Minibinder design against a bacterial DUF86 domain-containing protein

The starting design is a helical minibinder of 76 residues that lays its second helix across a bacterial DUF86 domain-containing protein, with its other helices touching the edges of the site.

Target sequence: MVFREESVIERLKKLEEVLAKLGERARITLEEYQRDTDARWIIERGLELGSSAILDIGNHVLAGAFQISVEEYEQILERLREKGVISPDLHSELRGLGGFRNILVHGYLTLNPDLVYEHYRRALRSFPRFIAEIERWLAQRGT

Starting design: MLRKLTKEEQKEILKDKDHQDAFFYLVDLADKKGFSIERTIELINELLNKIKDKKGLSYDELKKIVREIIKKALKQ

Predicted structure:
């Protein structure tokens, strides 16, 4: 199998678009978030799209560059750390992303808005870092 | 044997980042094993009951608890 950096780059561009949209509301307070149903829908949708993109990128990197296939989302993130694709600190920030994504995608229950807001704040920090670390890793492969 | 935790009790337990991450790991694993939404909610309550009185558990230890809960549930 030939690893296709273009597929990863295209997904990173989509993740950047999602992140830009998420950033439009970065000043929202927890209290405002609790009261603003429209903001919650927009943010939850952005978190769903962004978390799915991160996991998909991780899976593409593992399968294409390392011939690794795993069933659990947690294992995607752990294997990326083990292979040096993402740093230990970023891995720690991304832990649980798969289960969080599943709650958003499948609509398990109305999540506690406070928990979603906390993950939104984490995502505003961790998603840009994920992009930067994948781009760094791609650049290192080209040398 | 395990009572249903209140929303307030859940929020208190989930203030700990490692507890949050373990909670979401359980959701990930339960989905991959094909558990229903209703069953996953029961397993979440079991996890939170098990960890509410435990201090200083590492994330690796919490993952082990999650795996034990799922393994037990698969035998039922």
């Amino acid at each position: 199998m030939v690893f296709r950096e273009e597929s990863v780059i295209e997904r990173l561009k989509k993740l950047e678009e999602v992140l830009a949209k998420l950033g439009e509301r970065a000043r929202i307070t927890l209290e405002e978030y609790q009261r603003d149903t429209d903001a919650r829908w927009i943010i939850e949708r952005g978190l769903e799209l962004g978390s799915s993109a991160i996991l998909d990128i991780g899976n593409h990197v593992l399968a294409g560059a390392f011939q690794i296939s795993v069933e659990e989302y947690e294992q995607i993130l752990e294997r990326l750390r083990e292979k040096g694709v993402i740093s230990p600190d970023l891995h720690s920030e991304l832990r649980g992303l798969g289960g969080f994504r599943n709650i958003l995608v499948h609509g398990y229950l109305t999540l506690n808005p406070d928990l979603v807001y906390e993950h939104y704040r984490r995502a505003l920090r961790s998603f840009p870092r994920f992009i930067a670390e994948i781009e760094r890793w791609l650049a290192q492969r080209g040398t | 044997m395990l009572r249903k935790l209140t929303k307030e009790e859940q929020k208190e337990i989930l203030k700990d980042k490692d507890h949050q991450d373990a909670f979401f790991y359980l959701v990930d694993l339960a989905d991959k094993k094909g558990f229903s939404i209703e069953r996953t909610i029961e397993l979440i309550n079991e996890l939170l009951n098990k960890i509410k009185d435990k201090k200083g558990l590492s994330y690796d230890e919490l993952k082990k608890i999650v795996r034990e809960i799922i393994k037990k549930a698969l035998k039922q």

Along that helix, the binder's Asp18 and Asp21 face the target's Arg95, Phe24 and Val27 rest near the target's Gly99 and Ile103, and Asp28 and Lys32 meet the target's Glu71–Glu74 stretch. Helix 3 lies against the target's Tyr108–Leu109 loop, and helix 4 reaches the target's Glu74 and Glu78. All structures and binding outcomes here are computational estimates, and none has been measured.

Each step modifies the working design, the best one so far. Substituted positions belong to the binder, and the residues they contact belong to the target.

Step 1. D28K and R67K are made together. Asp28 packs on Tyr73 and hydrogen-bonds to the backbone of Tyr73 and Glu74, while Arg67 only grazes Gln75. The calculation strongly disfavors the pair and finds no reliable binding pose. Lysine cannot accept hydrogen bonds from backbone amides as aspartate can, a plausible cause, though the substitutions are not tested separately.

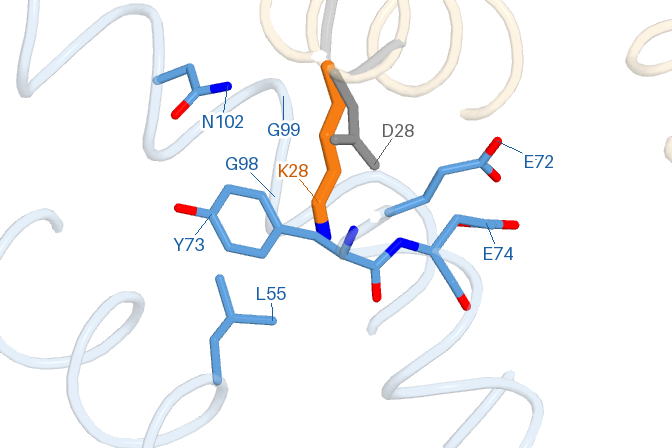
D28K, overlaid on the earlier design's pose near Glu72, Tyr73 and Glu74, with the old side chain gray, the new one orange and target residues blue. Here and below, any dashes link polar atoms that lie close in one sampled model; the text counts only contacts that most of the models share.

Step 2. K63P replaces a helix 4 lysine that forms a salt bridge with Glu78. The substitution is predicted to be very harmful, and the binder cannot be placed with confidence. Proline removes the positive charge and probably also distorts the helix.

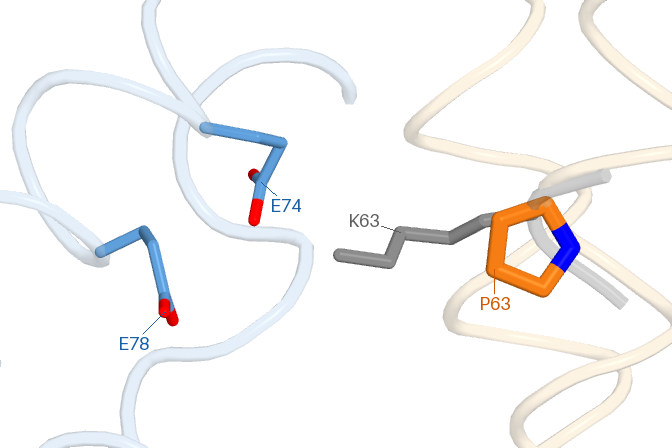
K63P beside the target's Glu74 and Glu78.

Step 3. D18W and K32I alter Asp18, which pairs with Arg95, and Lys32, which lies on Glu71, Glu72 and Tyr73. The modelled interface deteriorates sharply. Trp18 merely packs on Arg95, and Ile32 misses Tyr73. The binder's Asp21 also loses its salt bridges, and Asp31 its hydrogen bond to Asn102. Hydrophobic side chains seem poorly matched to these charged patches, though either substitution could dominate.

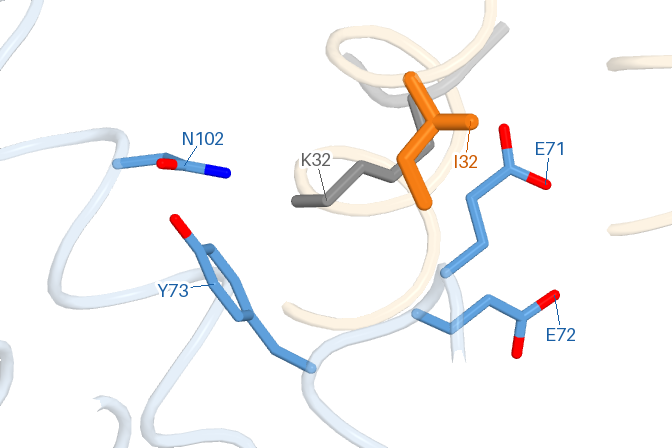
K32I with the target's Glu71, Glu72, Tyr73 and Asn102.

Step 4. D28L and K32G change the aspartate bonded to the Tyr73–Glu74 backbone and the lysine covering Glu71 to Tyr73. The modelled interaction gets much weaker. Leu28 still touches Tyr73 but cannot make the hydrogen bonds, Gly32 has no lasting contact, and the binder's Tyr25 and Leu29 let go of Glu72. Together, the changes appear to release this edge of the site.

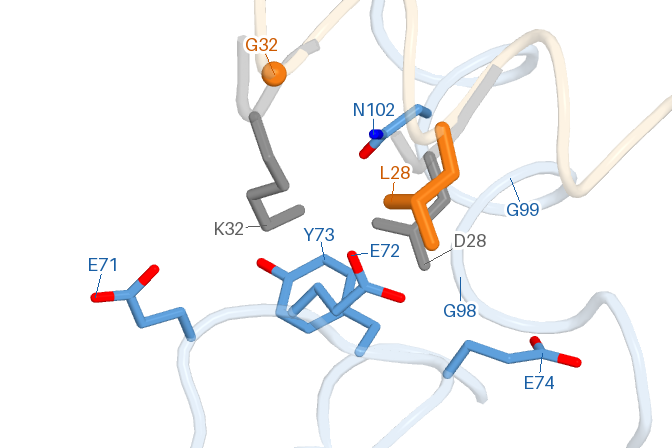
D28L and K32G along the target's Glu71 to Glu74.

Step 5. K63Y exchanges the lysine paired with Glu78 for an aromatic residue. This is predicted to be harmful. Tyr63 packs on and hydrogen-bonds to Glu74 instead, and the binder's Asp18 and Asp21 lose their salt bridges to Arg95. Since proline also fares badly, a positive charge likely suits this acidic spot.

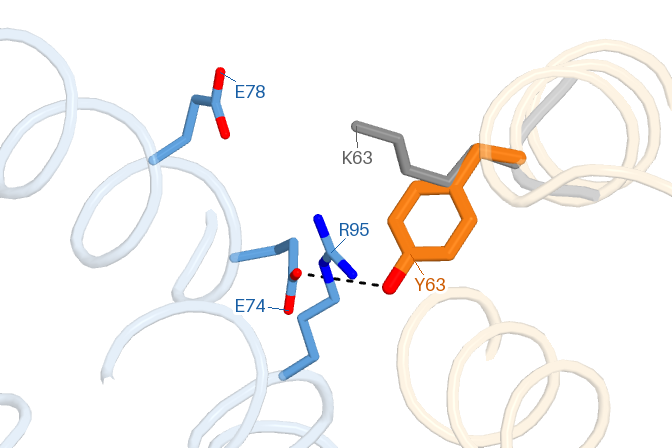
K63Y among the target's Glu74, Glu78 and Arg95.

Step 6. F23M and I41E replace Phe23, which rests on Ile103, and Ile41, which rests on Leu109. The modelled interface improves, and both enter the working design. Met23 only brushes Leu115, whereas Glu41 packs on Tyr108 and Leu109 and hydrogen-bonds to the backbone of Leu109 and Thr110. A carboxylate suits exposed loop backbone, which may explain the gain, but neither substitution is isolated.

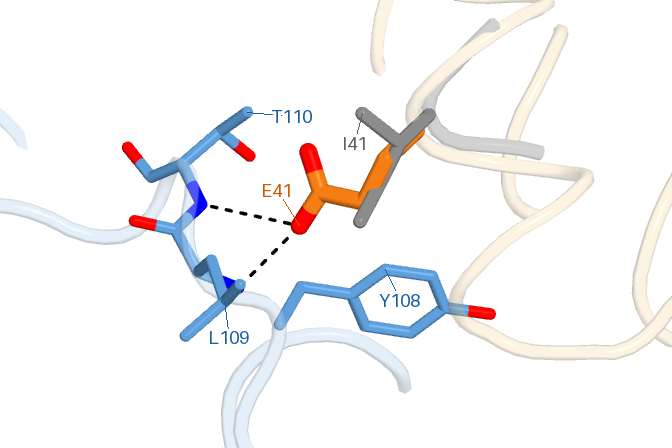
I41E next to the target's Tyr108, Leu109 and Thr110.

Step 7. D18E lengthens the acidic side chain that pairs with Arg95. The change is predicted to be harmless but brings no gain, so Asp18 stays. Glu18 makes the same salt bridge, suggesting that the flexible arginine accommodates either length.

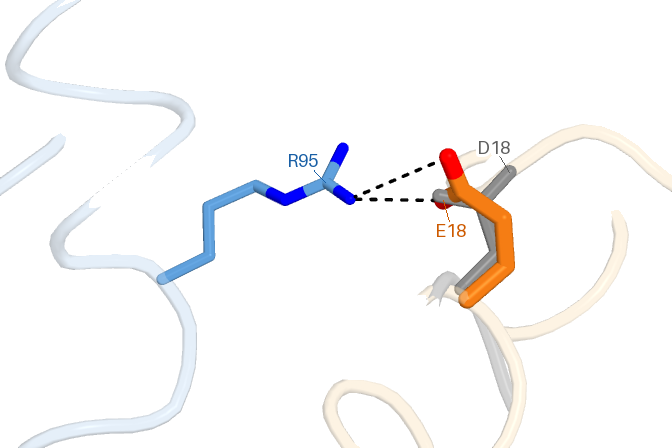
D18E facing the target's Arg95.

Step 8. D21S and D31N neutralize Asp21, which forms salt bridges with Arg95 and Arg122, and Asp31, which hydrogen-bonds to Asn102. The calculation disfavors the combination. Ser21 and Asn31 still touch Arg95 and Asn102 respectively, but those polar bonds are gone. Losing them with little added packing is the likely cost, shared in unknown proportion.

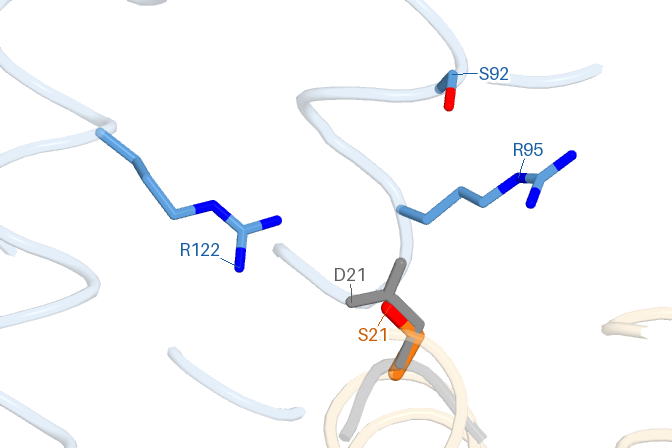
D21S with the target's Ser92, Arg95 and Arg122.

Step 9. K7I and D21F change Lys7, which has no regular target contact, and the aspartate between Arg95 and Arg122. The modelled interaction gets stronger, and both are carried forward. Ile7 remains away from the target, while Phe21 packs on Arg95, His119 and Arg122. Unlike serine, a broad ring may repay the lost salt bridges by covering these side chains, although a contribution from Ile7 cannot be excluded.

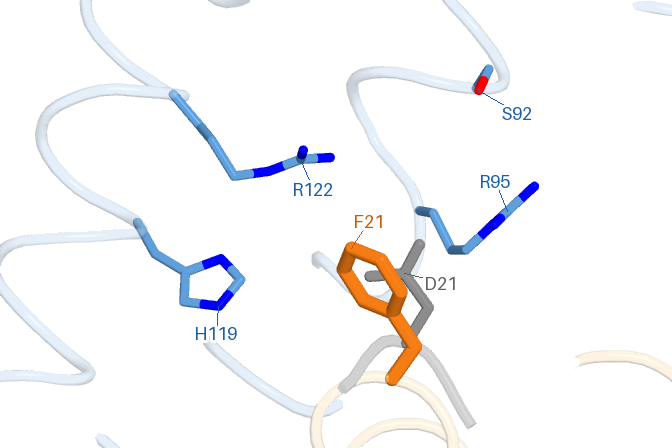
D21F among the target's Arg95, His119 and Arg122.

Step 10. K11D and D28S replace Lys11, now resting on Asn112, and Asp28, which packs on Glu72 and Tyr73 and holds the Tyr73–Glu74 backbone. The pair is predicted to be very harmful. Asp11 gains a hydrogen bond to Asn112, but Ser28 makes only glancing contacts. Serine is probably too short to bond to that backbone, though its effect is not separated from that of Asp11.

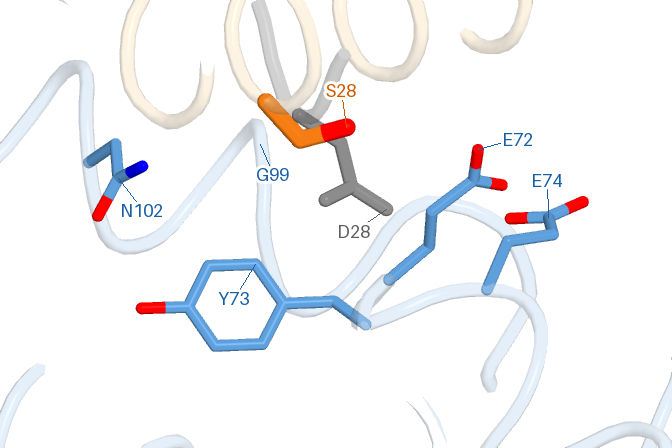
D28S near the target's Tyr73, Glu74, Gly99 and Asn102.

Step 11. F24V and K32E alter Phe24, nestled among Gly96, Gly99, Phe100, Ile103, Leu115 and His119, and Lys32, which lies on Glu71 to Tyr73. The calculation heavily disfavors this variant and yields no dependable pose. Valine would underfill the hydrophobic hollow, and glutamate would face other glutamates. Either could be enough.

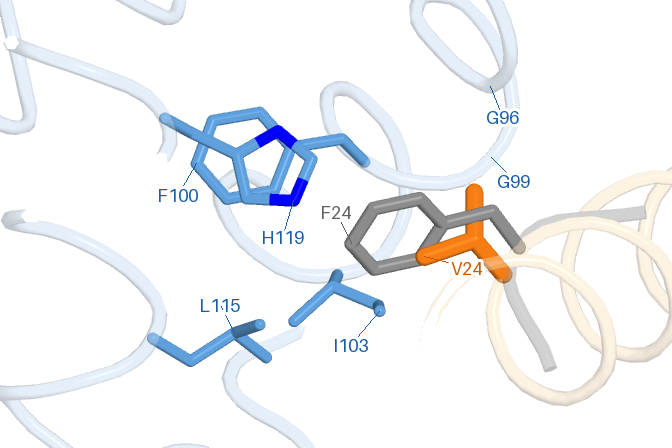
F24V amid the target's Gly96, Gly99, Phe100, Ile103, Leu115 and His119.

Step 12. I44A trims a helix 3 isoleucine that packs on Leu109. The modelled interaction gets weaker. Ala44 still reaches Leu109 but presumably buries less of it, and the binder's Phe21 slips off Arg122.

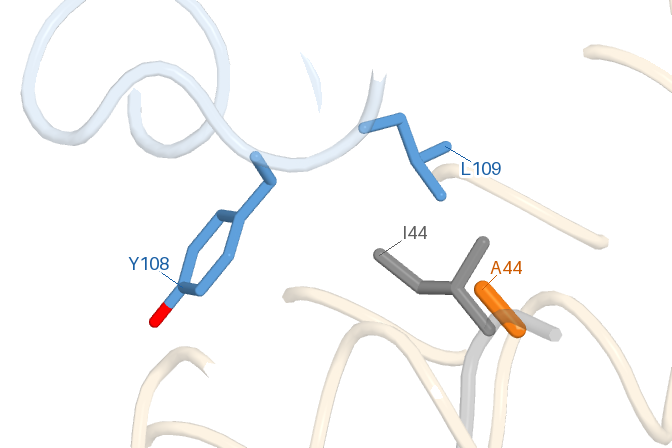
I44A beside the target's Tyr108 and Leu109.

Step 13. K17E reverses the charge of Lys17, which at this point forms a salt bridge with Glu118. The substitution is predicted to be helpful and joins the working design. Glu17 pairs with Arg122 and makes a backbone hydrogen bond to Arg95, while the binder's Asp18 regains its salt bridge to Arg95. Complementing the arginines apparently outweighs the like charge of nearby Glu118.

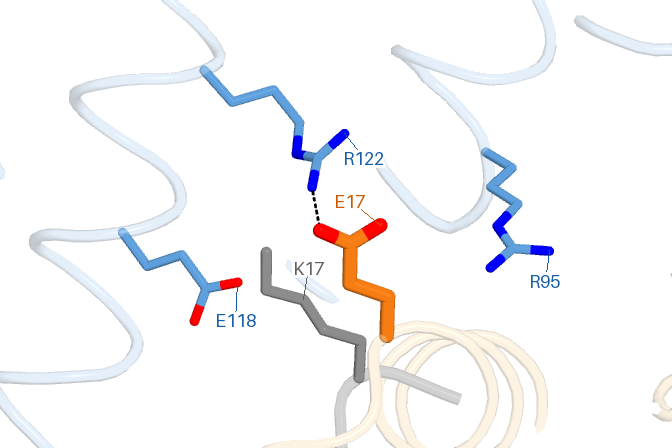
K17E with the target's Arg95, Glu118 and Arg122.

Step 14. D28F and L62Q replace Asp28, with its hydrogen bonds to the Tyr73–Glu74 backbone, and Leu62, which scarcely meets Arg95. The modelled interface deteriorates greatly. Phe28 packs on Glu72 and Tyr73 without those bonds, Gln62 makes no persistent contact, and the binder's Val27, Leu29 and Lys32 each lose a packing partner. Bulk seems no replacement for the hydrogen bonds, though Gln62 may contribute to the loss.

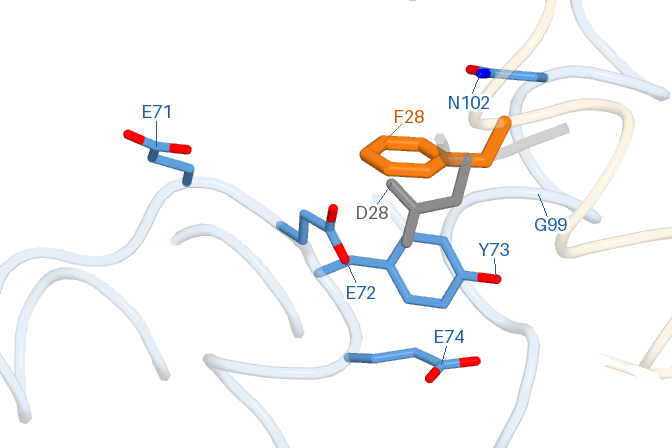
D28F near the target's Glu72, Tyr73 and Glu74.

Step 15. L29M and E41D modify Leu29, which lies on Glu72, and Glu41, which now only packs on Tyr108. The modelled interaction is essentially unchanged, and neither is kept. Met29 stays on Glu72 and Asp41 shifts to Leu109, so these conservative changes appear to preserve similar packing.

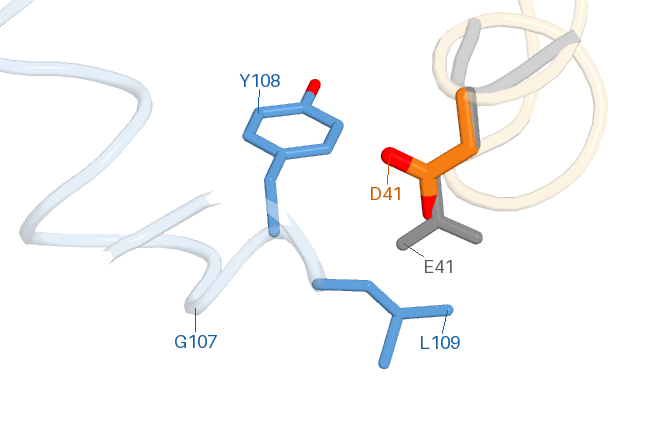
E41D by the target's Gly107, Tyr108 and Leu109.

Step 16. Y59R replaces a helix 4 tyrosine that hydrogen-bonds to Glu74, Glu78 and His91 and packs on them and on Arg95. The calculation disfavors it. Arg59 keeps only the contact with Arg95, putting like charges together. The neutral ring and its hydroxyl probably fit this patch of mixed charge better.

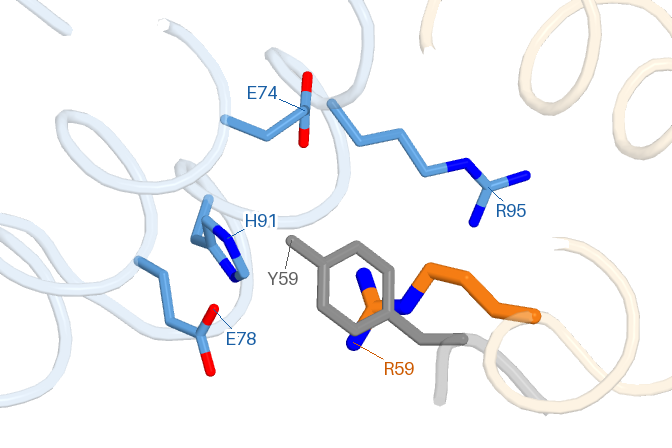
Y59R among the target's Glu74, Glu78, His91 and Arg95.

The best design overall comes from step 13 and carries K7I, K17E, D21F, F23M and I41E. Its modelled interaction is much stronger than that of the starting design, and its interface is predicted with confidence.

Final design: MLRKLTIEEQKEILKDEDHQFAMFYLVDLADKKGFSIERTEELINELLNKIKDKKGLSYDELKKIVREIIKKALKQ

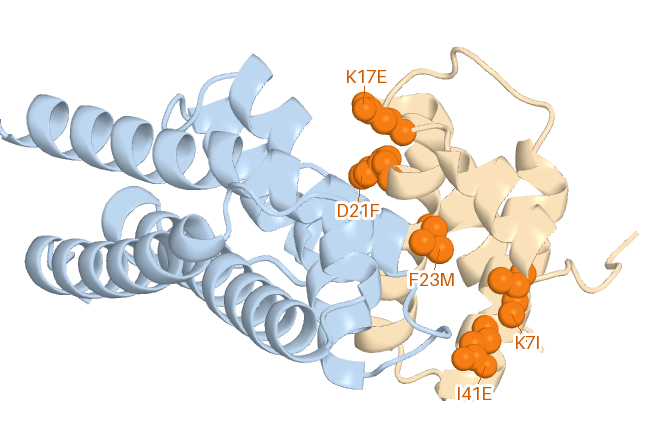
The final complex, with the target pale blue, the binder pale orange and the side chains that differ from the start as orange spheres.

The predictions favor a binder whose second helix carries the interface, with a large aromatic at position 24 over the target's Gly96, Gly99 and Phe100, aspartate at 28 against the Tyr73–Glu74 backbone, and lysine at 32 on the acidic loop. Every variant altering these positions fares far worse, although each also carries a second substitution. Around the target's Arg95 and Arg122, the calculations favor glutamate at 17, either acid at 18 and, less certainly, phenylalanine at 21.

On the flanks, they favor a bulky hydrophobic residue at 44 on the target's Leu109, tyrosine at 59 and lysine at 63 near the target's Glu78, and they accept either acid at 41. They argue against proline within helix 4, arginine at 59 beside the target's Arg95, shrinking the side chains at 24 and 44, and giving up the backbone hydrogen bonds made by Asp28.